Student: The target is a DUF3168 domain-containing protein from Streptosporangiales, possibly just one domain of it: MATLDALRLLTDALRADAALAGLVGDRVYTVLPKDKTFPLIRVVRWGGDLDTRIPGLVWLDRADFQIDAWATRQLQVYDVARCCVEALVERLPGRRPGGVVTASSVTSLATELDADFTPVLHRARIQATVTAHP

The starting design is a 69-residue minibinder: QKITKEYLEELYKKLKNLFQKQIEKNKGEIAKQLKKLMKDFAEHFEYFIKKGKYDNLKDSIEATIDYLQ

This is the structural model for those sequences.
């Protein structure tokens, strides 16, 4: 059984989400570009490579993600984050190109100022768990 | 276009039965992970039933039943 690419499945699904695309376009990344247009989203898989799979049963992958949204305005980053949570929880489960998302959940959402950027940006940080199979 | 709660409950019962067969067939850590997945599915199912969001729930359950069979 081939290994599911849960990161690609998730990023493709977020890019294809019409409501989220209305806010960020196709600016959903795994590695941030040098020249950035805001708002944008970055998706990072947690905990090393594929350590969330069920041992001995590689047909279901239980993957943890951090999803970051950045925007120049606070209300803008809130809107992106809310829309992203809706896409993750309510629209992501189902059949998709590249696999099936069986279940998804958001375990935390927090917002902050991100001083690693000049000028300072508003950042929303989302923790999510996605269960999927090919 | 009309997906009923009763149909989704039937699918969920079928999925639960498939998981239970796998739990009895397996031991130790695999059985524990399958029980954890069953708990996650129960919470997920209740959430979508309450929200009336039946389409994606149907798709995910049917696909997973087909995959496990």
């Amino acid at each position: 059984m081939a290994t599911l690419d849960a990161l690609r499945l998730l990023t493709d699904a977020l890019r294809a989400d019409a409501a989220l695309a209305g806010l960020v376009g196709d600016r959903v990344y795994t590695v941030l570009p040098k020249d950035k247009t805001f708002p944008l989203i970055r998706v990072v898989r947690w905990g090393g490579d594929l350590d969330t799979r069920i041992p001995g049963l590689v047909w279901l992958d239980r993957a943890d993600f951090q999803i970051d949204a950045w925007a120049t305005r606070q209300l803008q980053v809130y809107d992106v984050a809310r829309c992203c949570v809706e896409a993750l929880v309510e629209r992501l489960p189902g059949r998709r190109p590249g696999g099936v998302v069986t279940a998804s959940s958001v375990t935390s959402l927090a917002t902050e100022l991100d001083a690693d950027f000049t000028p300072v940006l508003h950042r929303a940080r989302i923790q999510a768990t996605v269960t999927a199979h090919p | 276009q009309k997906i009923t709660k009763e149909y989704l409950e039937e699918l969920y019962k079928k999925l639960k039965n498939l998981f239970q067969k796998q739990i009895e067939k397996n031991k130790g850590e695999i059985a524990k992970q399958l029980k954890k997945l069953m708990k996650d599915f129960a919470e997920h199912f209740e959430y979508f039933i309450k929200k009336g969001k039946y389409d994606n729930l149907k798709d995910s359950i049917e696909a997973t039943i087909d995959y496990l069979q």

What does the site look like?

Tutor: The target's strands offer small side chains at G94, V100, T102, A103 and T131, and charged ones at D49, D51, R62 and R95. Its loops supply nonpolar I54, L57 and P93, and a helix carries V89 and E90. All structures and outcomes here are computed, not measured.

Student: In the first round, how does L37V compare with the starting design in affinity?

Tutor: It is predicted to outperform it, and becomes the parent sequence, the one that further substitutions build on. The start cannot be placed reliably on the target, whereas V37, in binder helix 2, rests against target R62 and T131. The shorter side chain may let the helix settle closer to the strands.

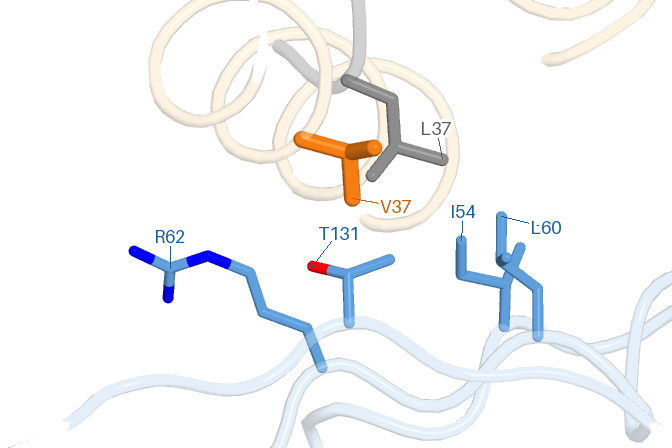
L37V with target I54, L60, R62 and T131, showing the old side chain in gray, the new one in orange and target residues in blue. These views use one predicted model apiece and draw its polar contacts as dashes; the text follows the consensus of the predictions, so the two can differ.

Student: Tighter or looser binding after A63G?

Tutor: Neither, really, by prediction, so the parent sequence stays. In helix 3, A63 lies against target R95 and V100, while glycine only grazes those and H133. The methyl group apparently adds little.

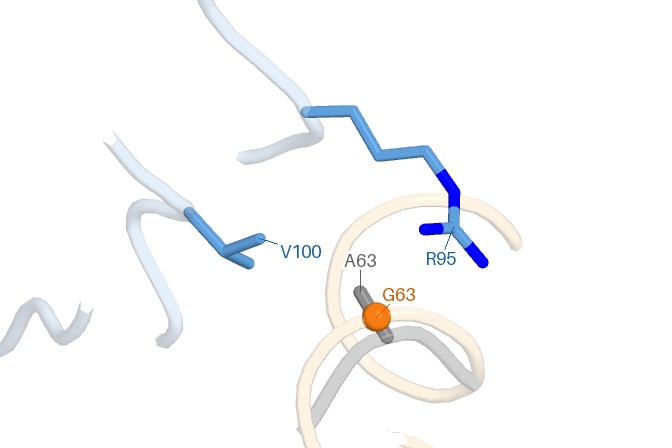
A63G with target R95 and V100.

Student: Would H44W+F48W outcompete the parent sequence for the target?

Tutor: No, it is expected to lose. In helix 2, H44 meets target P93 and A103, and F48 meets target V89 and E90. With two tryptophans, no reliable binding mode emerges. Their bulk may not fit, though neither can be blamed individually.

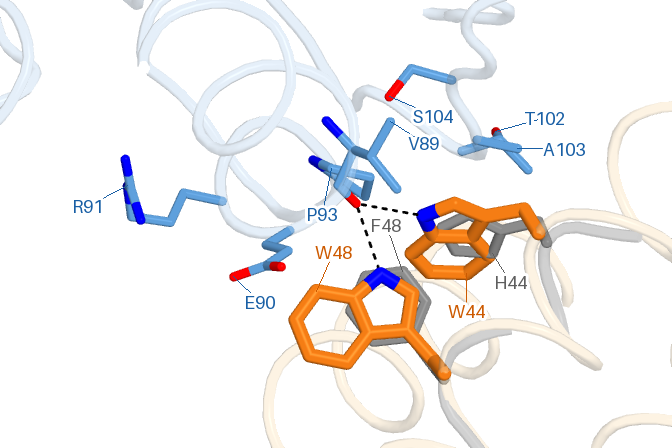
H44W+F48W with target V89, E90, P93 and A103.

Student: How does E62A compare in affinity?

Tutor: It is predicted to fall short of the parent sequence. E62, in helix 3, only brushes target R95, yet with alanine the binder's placement becomes uncertain. So faint a contact does not explain the loss, though longer-range charge attraction might contribute.

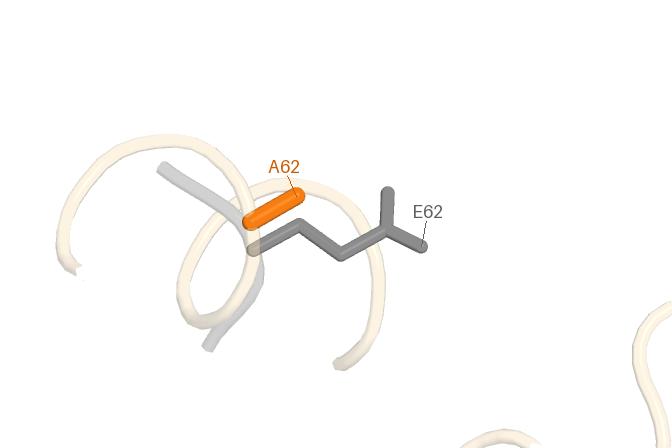
E62A, with no target residue near enough to draw.

Student: Tighter or looser after F41S+Y67I?

Tutor: Much looser, as modelled. F41 in helix 2 covers target T102, and Y67 in helix 3 lies against target W59, H133 and P134. The variant has no dependable placement. Losing broad aromatic surfaces is a likely cause, but the two effects cannot be separated.

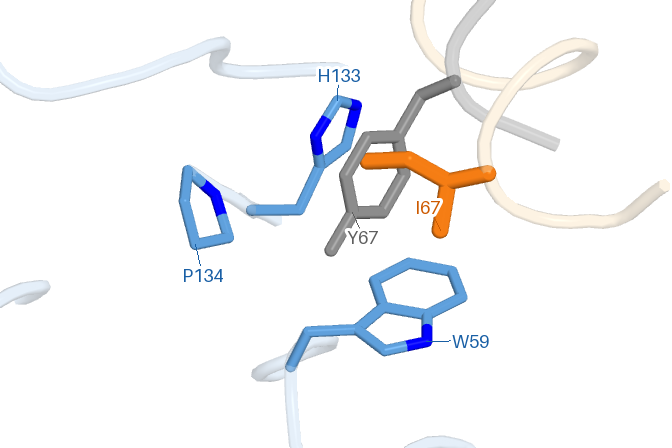
Y67I with target W59, H133 and P134.

Student: Would L34M outcompete the parent sequence?

Tutor: Plausibly not; the predictions look evenly matched, and leucine stays. In helix 2, L34 touches target I54, whereas methionine touches target L60. One nonpolar contact seems to replace another.

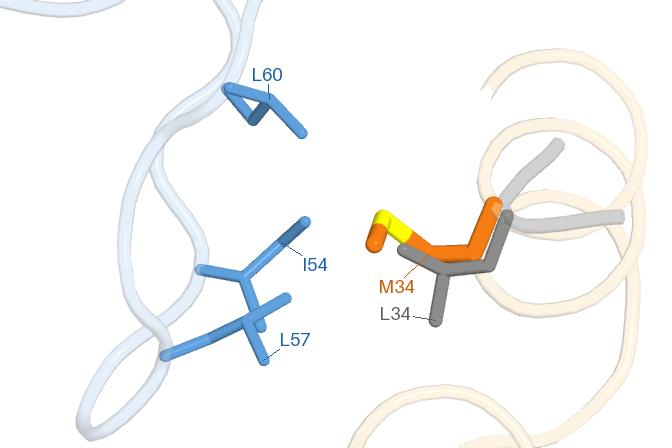
L34M with target I54, L57 and L60.

Student: How does the affinity of S60V compare?

Tutor: It is predicted to outperform the parent sequence by a wide margin, and replaces it. In helix 3, S60 sits against target P93 and T102, while valine sits against G94 and T102. A compact nonpolar group probably suits this close-packed spot better than a hydroxyl, which is costly to bury. Elsewhere, binder K53 trades packing against target E90 for a hydrogen bond to its backbone, a bond that binder N56 gives up, and binder A63 leaves target R95.

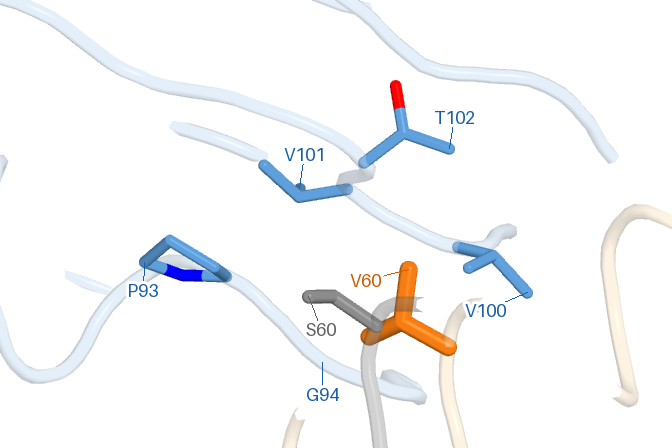
S60V with target P93, G94, V100, V101 and T102.

Student: Tighter or looser after F41Q+H44S?

Tutor: Looser, in the prediction. Q41 hydrogen-bonds to target T102 where the ring used to lie, and S44 keeps target A103 but loses P93. Binder Q33 picks up target D49, but binder K51 and K53 lose their salt bridges to target E90. The new polar bond apparently cannot repay the lost packing and charge pairing.

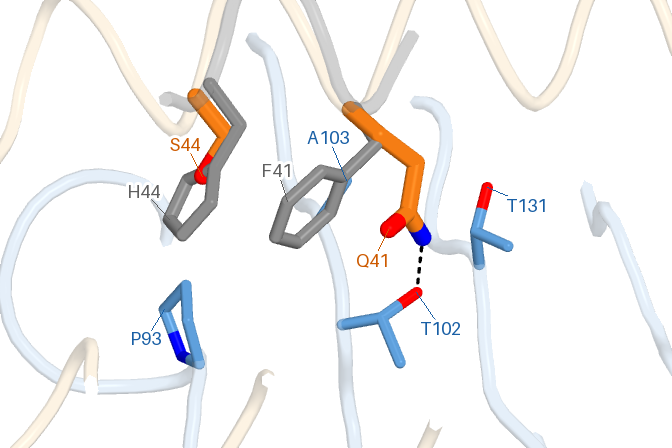
F41Q+H44S with target P93, T102, A103 and T131.

Student: Would F48I outcompete the parent sequence?

Tutor: No, it is expected to lose heavily. F48 presses against target E90 and P93, whereas isoleucine scarcely reaches E90, and binder K53 loses its bond to that residue's backbone. Being nonpolar seems insufficient here; the ring's reach and flat face probably matter.

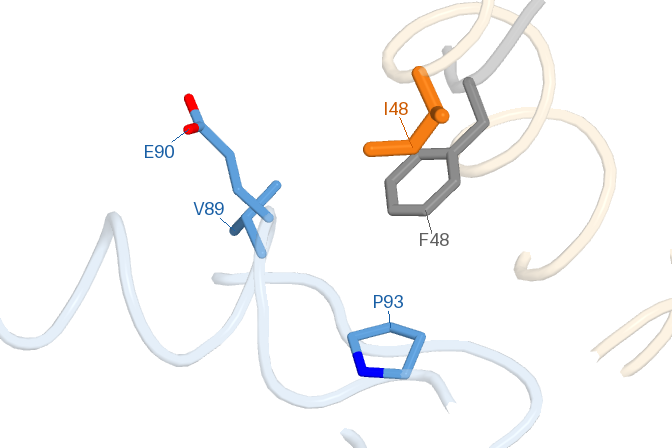
F48I with target V89, E90 and P93.

Student: How does N56R compare in affinity?

Tutor: It is predicted to fall far short. N56, in helix 3, hydrogen-bonds to the backbone of target P93. Arginine instead bonds to the backbones of target E90 and R91 and leans on R91 and P93. Binder D59 gains target R95, while binder K53 loses its backbone bond to target E90. The long side chain may disturb the local fit, but the contacts do not explain so large a drop.

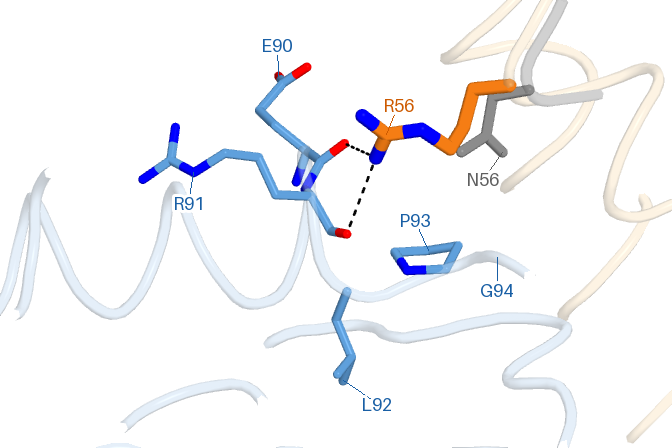
N56R with target E90, R91, L92, P93 and G94.

Student: Tighter or looser after H44Q+A63G?

Tutor: Tighter, as computed, and both enter the parent sequence. Q44 keeps histidine's contacts with target P93 and A103 and adds a hydrogen bond to the backbone of S104. G63 gives up target V100 and only skims R95 and H133. Binder D59 now meets target R95, and binder K53 exchanges its salt bridge with target E90 for packing. Since A63G alone makes little difference in an earlier parent sequence, the glutamine is the likelier contributor, though it is never tried alone.

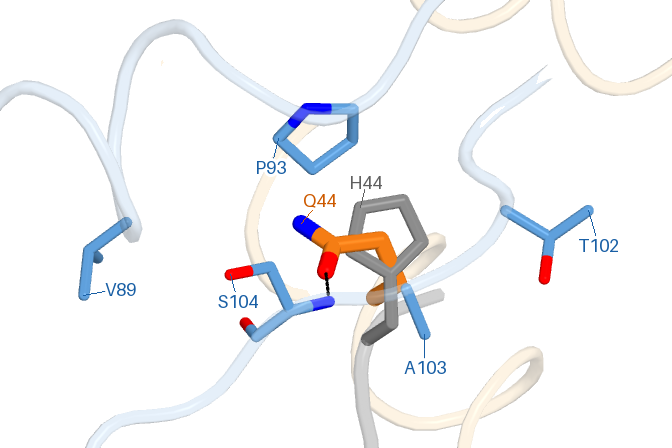
H44Q with target V89, P93, T102, A103 and S104.

Student: Would I30S+Q33L outcompete the parent sequence?

Tutor: Yes, it is predicted to, and both are carried forward. In helix 2, position 30 swaps contact with target I54 for a hydrogen bond to target D51. Q33 touches target L50, whereas leucine nestles among target D49, D51, L60 and R62. Binder L34 also gains target L60, and binder V60 gains target V100. Leucine can pack along the carbon stems of charged side chains while serine serves a carboxylate, so either substitution or both may help.

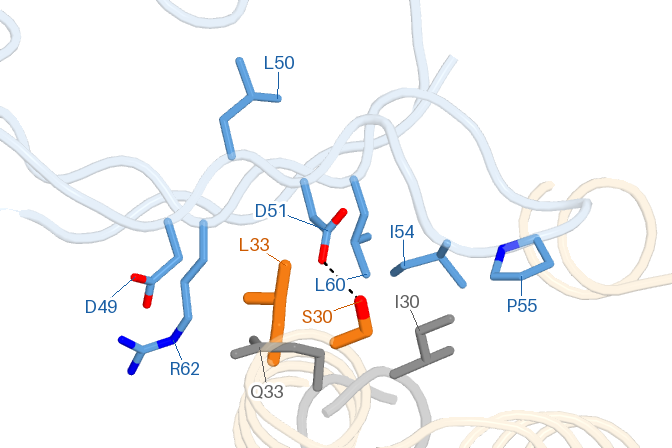
I30S+Q33L with target D49, L50, D51, I54, L60 and R62.

Student: How does Q22Y compare in affinity?

Tutor: Its predicted affinity closely matches that of the parent sequence, which stays. Q22, in helix 1, touches target L57, while tyrosine touches target I54 and V58. Shifting the contact along this nonpolar stretch seems an even trade.

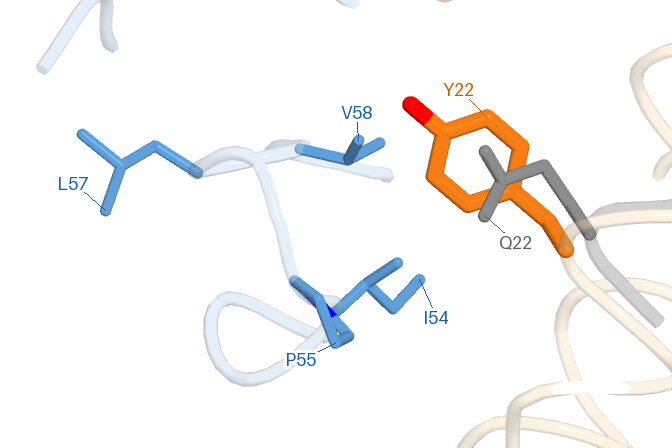
Q22Y with target I54, P55, L57 and V58.

Student: Tighter or looser after E43K?

Tutor: Neither, as modelled, so glutamate remains. Neither side chain at this helix 2 position holds a lasting contact with the target, which probably explains why reversing the charge is tolerated.

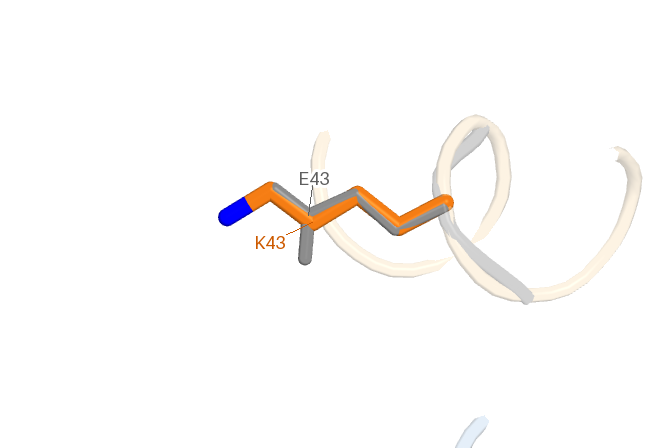
E43K, with no target residue near enough to draw.

Student: Would N56R+L68Y outcompete the parent sequence?

Tutor: Plausibly not; they are predicted to be evenly matched, and neither substitution is kept. R56 loses asparagine's backbone bond to target P93, rests on R91 and approaches the similarly charged R96. In helix 3, Y68 touches target L57 just as leucine does. Binder K53 trades its backbone bond to target E90 for a salt bridge, and binder D59 gains a salt bridge and a backbone bond with target R95. Meanwhile binder L34 and V60 lose target L60 and V100, respectively. Gains and losses may cancel. Arginine's milder effect this time could reflect either L68Y or the changed parent sequence.

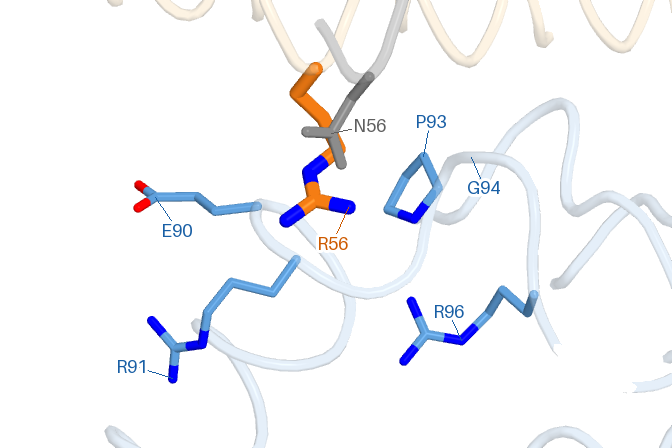
N56R with target E90, R91, P93, G94 and R96.

Student: How does F48L+K51S compare in affinity?

Tutor: It is predicted to fall short. L48 only grazes target E90 and P93, which phenylalanine covers, and S51, in helix 2, loses lysine's salt bridge to E90. Binder K53 also loses its packing and backbone bond there, while binder V60 shifts from target V100 to P93. This agrees with F48I in suggesting that the ring matters, although the lost charge may share the blame.

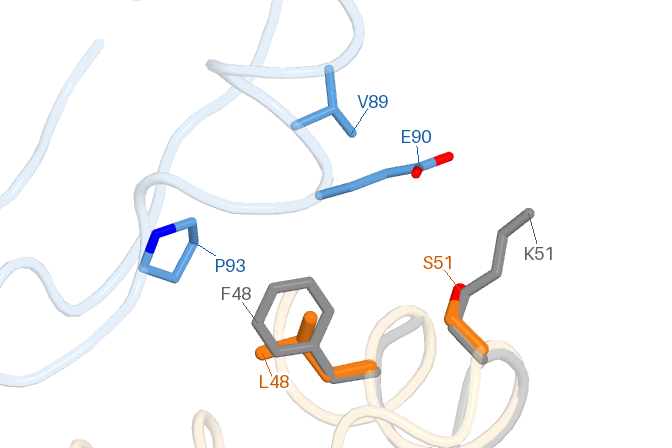
F48L+K51S with target V89, E90 and P93.

Student: Which design comes out best overall?

Tutor: The one carrying I30S+Q33L+L37V+H44Q+S60V+A63G. It is predicted to bind far better than the start, with a confidently modelled interface. Its sequence is: QKITKEYLEELYKKLKNLFQKQIEKNKGESAKLLKKVMKDFAEQFEYFIKKGKYDNLKDVIEGTIDYLQ

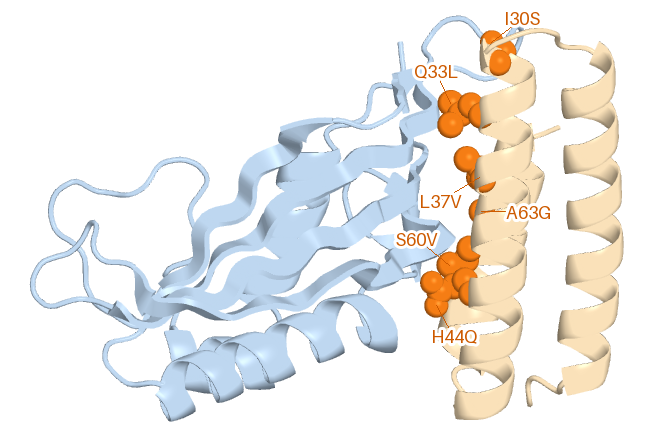
The whole final complex, with the target in pale blue, the binder in pale orange and side chains that differ from the start as orange spheres.

Student: What does this target want from a binder?

Tutor: The predictions favor an interface carried by binder helices 2 and 3, with compact nonpolar side chains against the target's strands. Valine suits position 37, against target L60 and T131, and especially position 60, against target G94, V100 and T102. They also favor keeping aromatic rings: most clearly binder F48 over target E90 and P93, and, on evidence from paired substitutions only, binder F41 on target T102 and binder Y67 by target H133 and P134.

Around that core, they favor modestly sized hydrogen-bonding side chains: binder Q44 and N56 to the backbones of target S104 and P93, and binder S30 to target D51, introduced together with nonpolar L33. In the final model, binder K36, D40 and K51 form salt bridges with target D49, R62 and E90, respectively, though none is tested alone.

The predictions argue against aliphatic replacements at binder position 48, tryptophans at both 44 and 48, the tested pairs that make 41 polar, and alanine at 62. Arginine at 56 is neutral at best, while the single substitutions tried at 22, 34, 43 and 63 make little predicted difference.